# Side-chain swaps in a minibinder against integration host factor subunit beta

The starting design is a 92-residue minibinder with three helices. It lays its second and third helices against the target, integration host factor subunit beta from Alphaproteobacteria, and its first helix adds a smaller patch of contact.

Target sequence: MIKSELVLRIAERNPHLYQRDVEILVNAILDTIADALARGDRVELRGFGAFSVKRREARRGRNPRTGEAVAVSEKAIPVFKTGKEMRQRLNAAGIGEGQAEEA

Starting binder sequence: SKEDLAPGSFIGQVLRLIKRLHKKFGLSYEQKETIVMIIAQTAFTLRYMMMAEELPSEEDKRKLEEIIDEMIKRYIERMKRALKEFLKAEGQ

Predicted starting complex, target first:
């Protein structure tokens, strides 16, 4: 759902690329991010912020035995900590970061 | 910059990915730049999509999109610079 919209938006930014090629690239990028997060690494975009994994919410969502341990593992939710530059721009535009940041 | 080339940084990880892809497929410099651009667009667009769902108005969403677009442009230039420095250091 979100991945297909992401691919569409990226394809719109790159009209000279086939959507299939964009999809392949986006999938590879997301896999790279997911692999880094699975290792416990941060994915930092300097000046913008960083992605990380919120493991507490994954365990909170399910004790692994009730639903599916696999489904709970899939719910390891990426969270984003906004960097200084982006926070400054959001504040100047009147967009509350705290209200928009709840993952 | 040297922080961007650090092994644990995102840009450093991206540059290593590009190196692996070049090894497999023989990428031109232009193709490497395209991958860099797509990566920056992907990261910022994902953040836009996560934040936009929480915004109450279409005006706020457009303001956010403008901010994201500006940051994408700036980040693409930063990553292209890091790519150039990385390839120079690798003798490519």
């Amino acid at each position: 759902m979100i991945k297909s919209e992401l691919v569409l938006r990226i394809a719109e930014r790159n009209p000279h690329l086939y959507q299939r090629d964009v999809e392949i690239l986006v999938n590879a990028i997301l896999d790279t991010i997911a692999d880094a997060l699975a290792r416990g690494d941060r994915v930092e975009l300097r000046g913008f912020g960083a992605f990380s994994v919120k493991r507490r919410e994954a365990r909170r969502g399910r004790n692994p035995r009730t639903g599916e341990a696999v489904a709970v593992s899939e719910k390891a939710i990426p969270v984003f900590k906004t960097g200084k530059e982006m926070r400054q721009r959001l504040n100047a535009a009147g967009i509350g970061e705290g209200q928009a940041e709840e993952a | 910059s040297k922080e961007d080339l650090a092994p644990g940084s995102f840009i450093g990880q991206v540059l290593r990915l590009i190196k692996r892809l070049h090894k497999k497929f023989g990428l031109s410099y232009e193709q490497k730049e395209t991958i860099v651009m797509i990566i920056a667009q992907t990261a910022f667009t994902l953040r836009y999509m996560m934040m936009a769902e929480e915004l109450p108005s279409e005006e706020d969403k457009r303001k956010l999109e403008e901010i994201i677009d500006e940051m994408i442009k700036r980040y693409i230039e930063r990553m292209k610079r890091a790519l150039k420095e990385f390839l120079k250091a690798e003798g490519q």

The binder's helix 2 runs across a largely hydrophobic surface that includes target Leu6, Ile10, Ile29, Phe48 and Phe51. Helix 3 meets target Met86 and Leu90 and forms salt bridges with target Arg13, Glu85 and Arg89.

Each round makes one swap in the template, meaning the best design so far, and compares the variant with it. All structures and binding outcomes here are computational estimates, and none has been measured.

1. The first swap is T45I in helix 2, where the threonine rests against target Leu6, Arg9 and Ile10. The modelled interface is essentially unchanged, so the starting design remains the template. Isoleucine keeps those neighbours and reaches target Arg13, which also gains a salt bridge to binder Glu65, while binder Met51 meets target Met86. Added contacts do not necessarily make a better design.

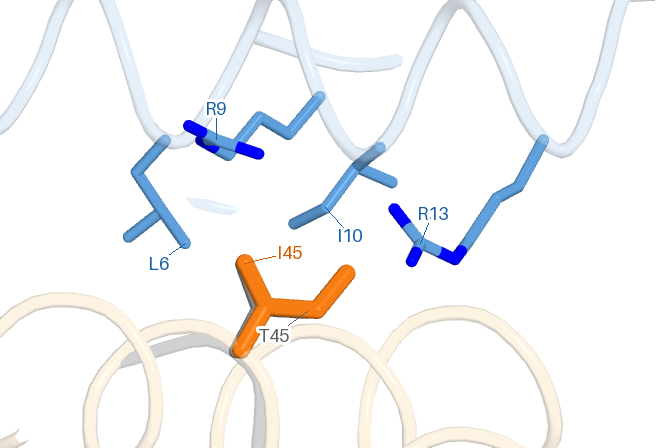
T45I beside target Leu6, Arg9, Ile10 and Arg13, with the old side chain in gray, the new one in orange and target residues in blue. Only one of the repeated predictions is pictured each time, with dashes for its possible hydrogen bonds; the text follows the consensus of the predictions, so the two can differ.

2. One turn along the helix, M49R replaces a methionine lying against target Ile2, Glu5, Leu6 and Arg9. The calculation disfavors the swap, and methionine stays. The arginine cannot be placed reliably, but a plausible cost is bringing a positive charge close to two aliphatic side chains and another arginine.

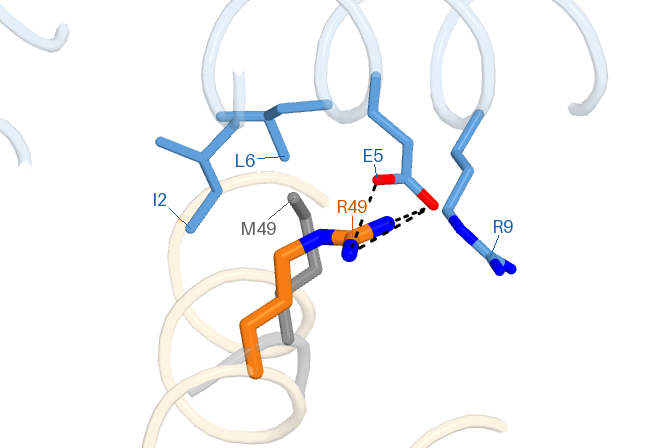
M49R with target Ile2, Glu5, Leu6 and Arg9.

3. In helix 3, R74F removes an arginine that forms a salt bridge with target Glu85 and lies near the like charge of target Arg89. The result is level with the template, which is kept. Phenylalanine finds no consistent partner on the target. Losing an attraction and a repulsion together may roughly cancel.

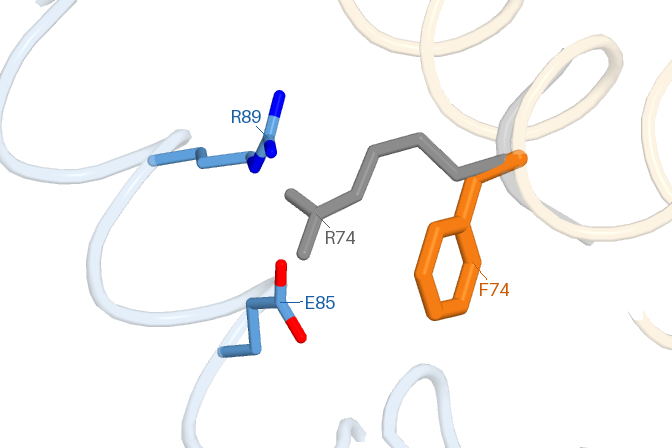
R74F with target Glu85 and Arg89.

4. R74H puts histidine in place of the same arginine, next to target Glu85 and Arg89. Again the calculation shows no clear preference. Histidine only grazes target Arg89, while binder Glu3 and Ile38 gain contact with target Arg46 and Asn14, respectively. Both swaps at this position suggest that the arginine brings little net benefit.

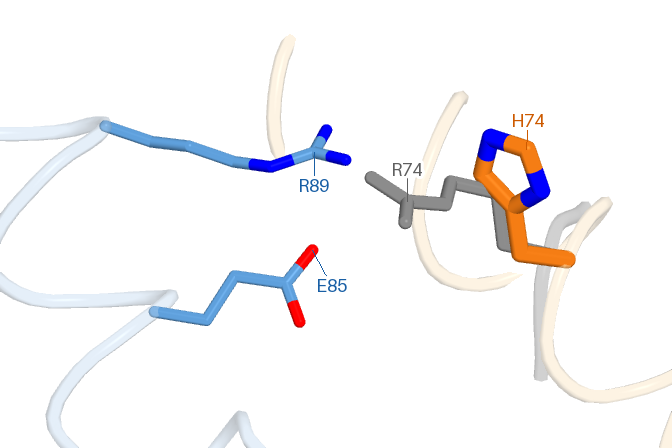
R74H with target Glu85 and Arg89.

5. F44D exchanges a helix 2 phenylalanine, whose ring meets target Phe48, for aspartate. The modelled interface deteriorates, and the swap is dropped. The aspartate's position is uncertain. A short, charged side chain probably cannot replace the aromatic contact, and would be costly to strip of water against this nonpolar surface.

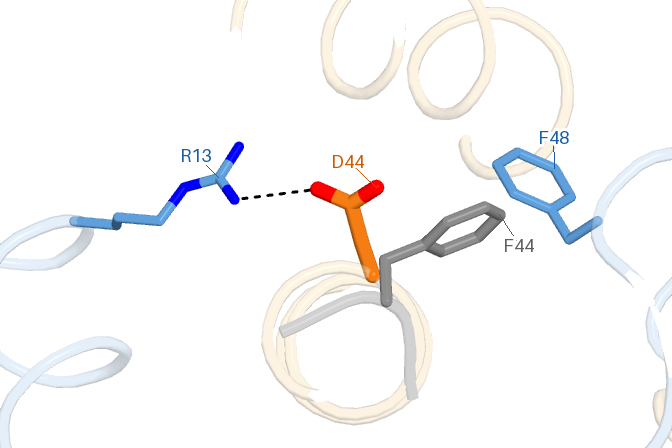
F44D with target Arg13 and Phe48.

6. D69W introduces tryptophan into helix 3, where the aspartate pairs with target Arg13. The variant fares about as well as the template and is not carried forward. Tryptophan lies against that arginine, which gains a salt bridge to binder Glu65 but loses contact with binder Gln41. Binder Ile35 also meets target Leu25. The replacement charge pair may make up for the lost one.

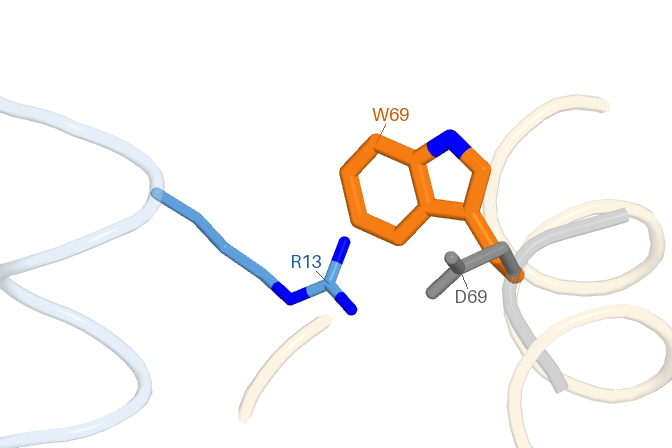
D69W with target Arg13.

7. I67V shortens a helix 3 side chain that touches target Arg89 and Leu90. Little changes in the calculation, and the template stands. Valine holds on to the leucine alone, while binder Arg74 now leans against target Arg89, perhaps compensating.

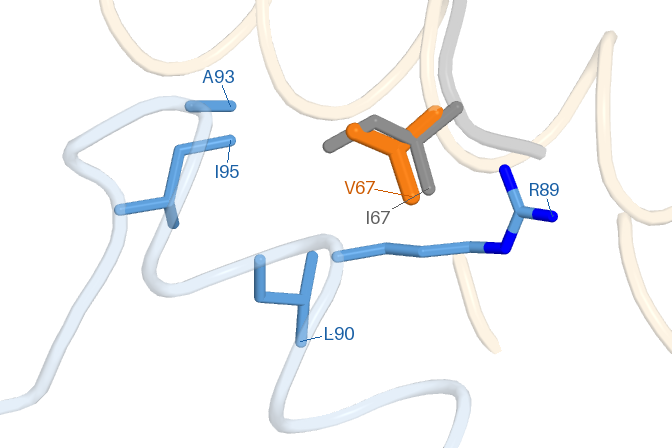
I67V with target Arg89, Leu90, Ala93 and Ile95.

8. In the loop between helices 2 and 3, L55I alters a leucine in contact with target Ile95. The swap is neither favored nor disfavored, so leucine remains. The isoleucine has no dependable placement, leaving no structural explanation for the tie.

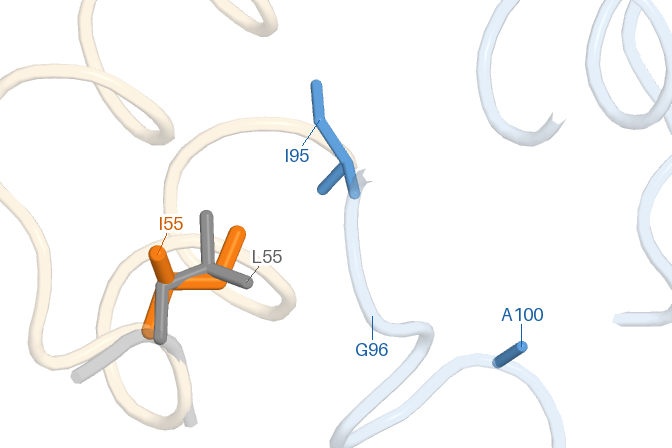
L55I with target Ile95, Gly96 and Ala100.

9. E3R reverses a charge near the binder's N-terminus, where the glutamate forms a salt bridge with target Arg46. The modelled interface holds steady, as does the template. Where the new arginine sits is unclear, though a flexible terminus might let it avoid the like charge.

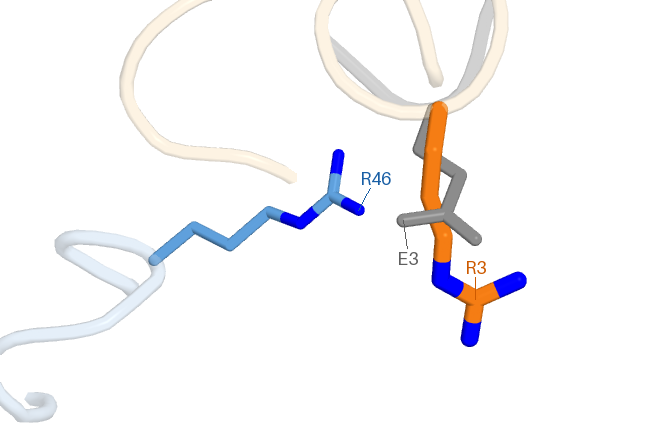
E3R with target Arg46.

10. M51F places an aromatic ring late in helix 2, where methionine touches target Leu90. The calculation rates the two designs alike, and methionine is retained. Phenylalanine preserves that contact and extends to target Ala100, which lies near the chain's end and may be too mobile to offer much.

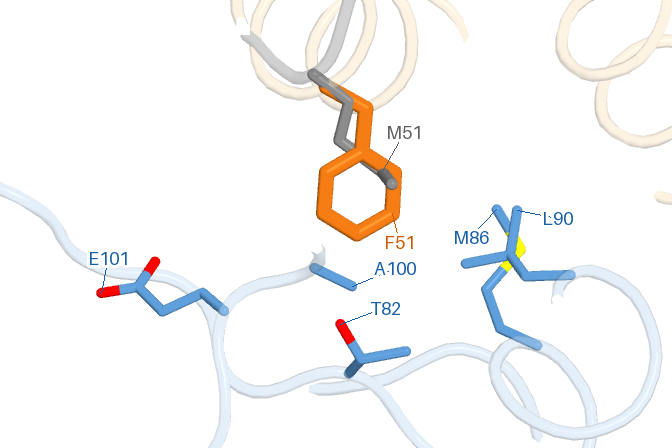
M51F with target Thr82, Met86, Leu90, Ala100 and Glu101.

11. In helix 1, L17H replaces a leucine that just brushes target Thr32. No appreciable change follows, and the template is kept. Histidine makes the same glancing contact, and binder Glu3 settles against target Arg46. The position seems too peripheral for its polarity to matter.

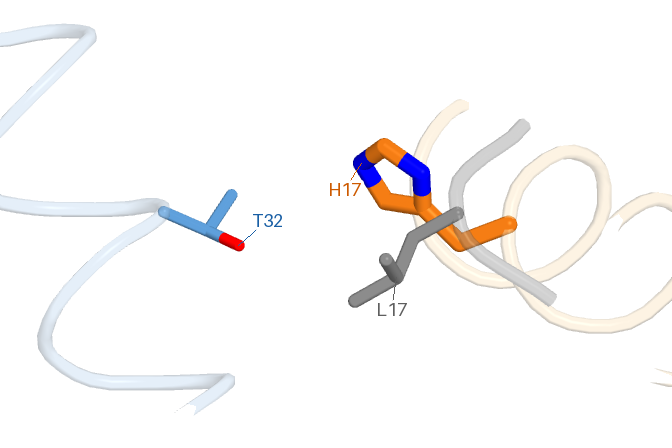
L17H with target Thr32.

12. I39A trims a helix 2 isoleucine that sits against target Ile29. The modelled interface improves greatly, and this variant becomes the template. Alanine still touches target Ile29, and binder Phe10 now reaches it too. Binder Gly8 gains a backbone-to-backbone hydrogen bond with target Glu44, and binder Gln13 bonds to the backbone of target Arg42. The bulkier isoleucine probably acts as a wedge, and removing it lets helix 1 and the preceding loop close onto the target.

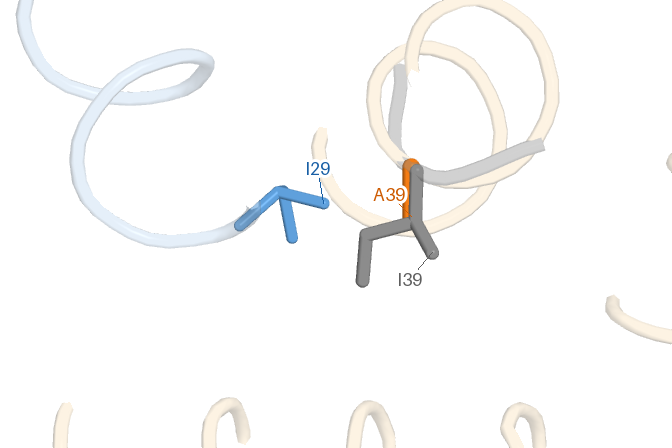
I39A with target Ile29.

13. On the template carrying Ala39, I72M changes a helix 3 isoleucine that scarcely reaches target Arg13. The calculation favors the swap, and it joins I39A in the template. Methionine makes fuller contact with the arginine, and binder Ile68 now meets target Met86, although binder Ile35 and Thr45 lose touch with target Leu25 and Ile10, respectively. A longer, unbranched side chain may lie more easily along the arginine's aliphatic stem.

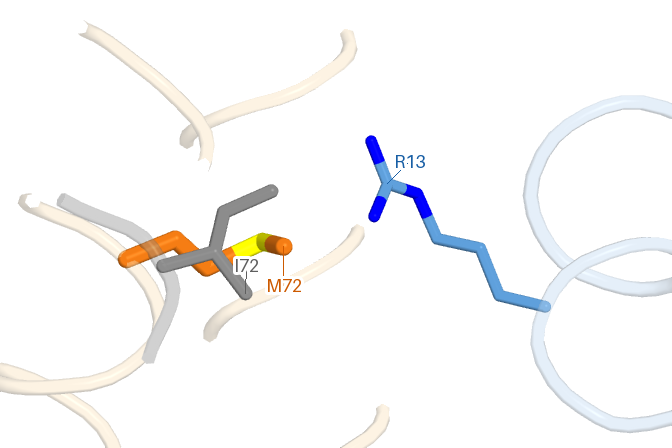
I72M with target Arg13.

14. M37V puts valine at a helix 2 position that skims target Asn14. The outcome is a tie, so the template does not change. Valine touches the asparagine just as lightly, suggesting that neither side chain contributes much.

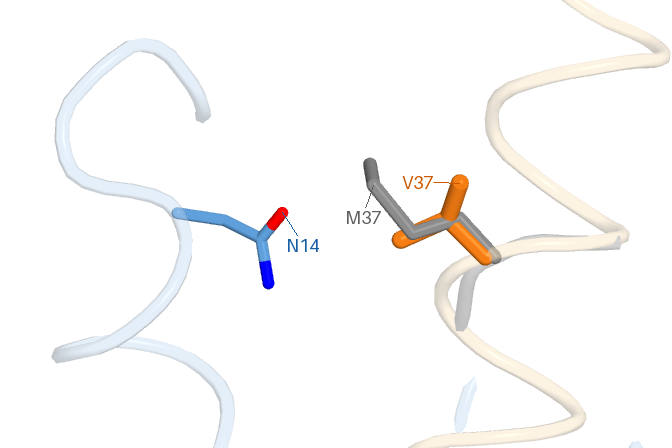
M37V with target Asn14.

15. F44Y adds a hydroxyl to the helix 2 ring that, in this template, contacts target Leu45 and Phe48. The modelled interface is comparable, and phenylalanine stays. Tyrosine keeps both partners. Binder Ala43 gains contact with target Leu45, while binder Arg78 loses its hydrogen bond to the backbone of target Arg46. Set beside F44D, this suggests that the ring is the useful feature.

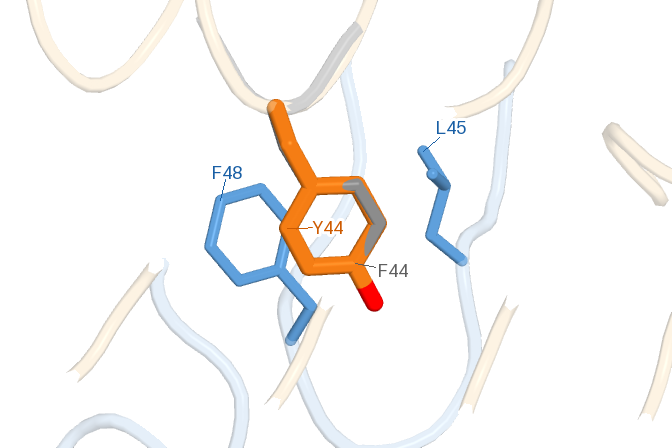
F44Y with target Leu45 and Phe48.

16. I68L moves the branch point of a helix 3 side chain that rests on target Met86. The modelled interface deteriorates sharply, and isoleucine is retained. Leucine still touches the methionine, but binder Ile67 no longer does, and binder Gln13 loses its hydrogen bond to the backbone of target Arg42. Binder Ile35 regains target Leu25. The altered shape may shift how the helices sit, though these contacts only partly explain so large an effect.

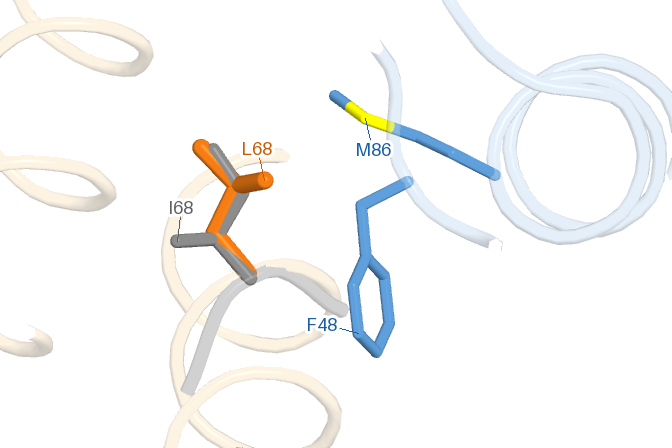
I68L with target Phe48 and Met86.

17. L17K brings a charge to helix 1, where the leucine now lies against target Ala28. The calculation is indifferent, and the template stands. Lysine makes only faint contact with target Ala28 and Thr32. As with histidine, a position at the rim probably leaves the polar group access to water.

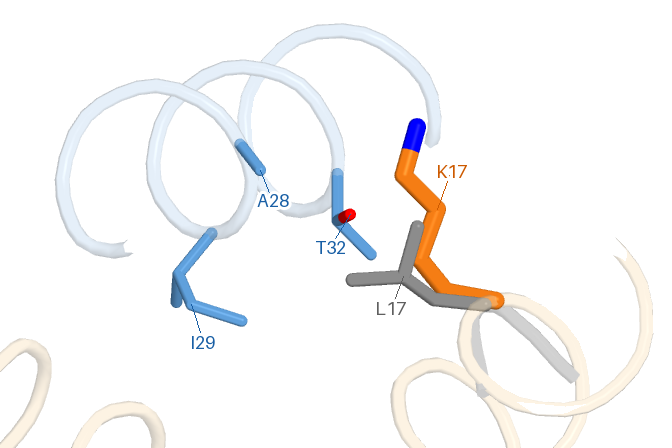
L17K with target Ala28, Ile29 and Thr32.

18. E3D shortens the acidic loop residue paired with target Arg46. The modelled interface is much the same, and glutamate is kept. Aspartate loses the salt bridge and only grazes the arginine. Together with E3R, this implies that the charge pair is dispensable.

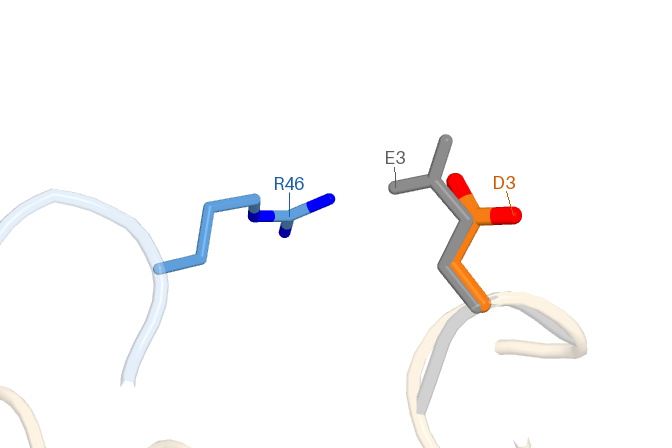
E3D with target Arg46.

The best design overall carries I39A and I72M. The calculation strongly favors it over the starting design, and its interface is predicted with confidence.

Final binder sequence: SKEDLAPGSFIGQVLRLIKRLHKKFGLSYEQKETIVMIAAQTAFTLRYMMMAEELPSEEDKRKLEEIIDEMMKRYIERMKRALKEFLKAEGQ

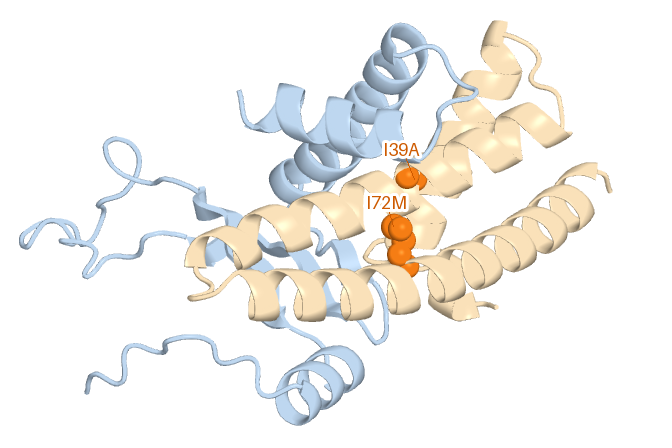
The whole final complex, with the target in pale blue, the binder in pale orange and the side chains of binder Ala39 and Met72 as orange spheres.

Against this target, the predictions favor a hydrophobic face of closely matched shape. Binder position 39 does better with a small side chain against target Ile29, apparently leaving room for hydrogen bonds to the target backbone at Arg42 and Glu44. Binder position 72 benefits from a long, flexible methionine beside target Arg13. The predictions also favor keeping an aromatic ring at binder position 44 against target Leu45 and Phe48, methionine at 49 against the target's first helix, and isoleucine at 68 beside target Met86.

The choices to avoid in the binder, by these calculations, are aspartate at 44, arginine at 49, the bulk of isoleucine at 39 and even the seemingly conservative leucine at 68. Binder positions 3, 17, 37, 45, 51, 55, 67, 69 and 74 tolerate the swaps tried without clear gain. Predicted binding appears to depend more on the fit of the nonpolar side chains than on any single salt bridge tested.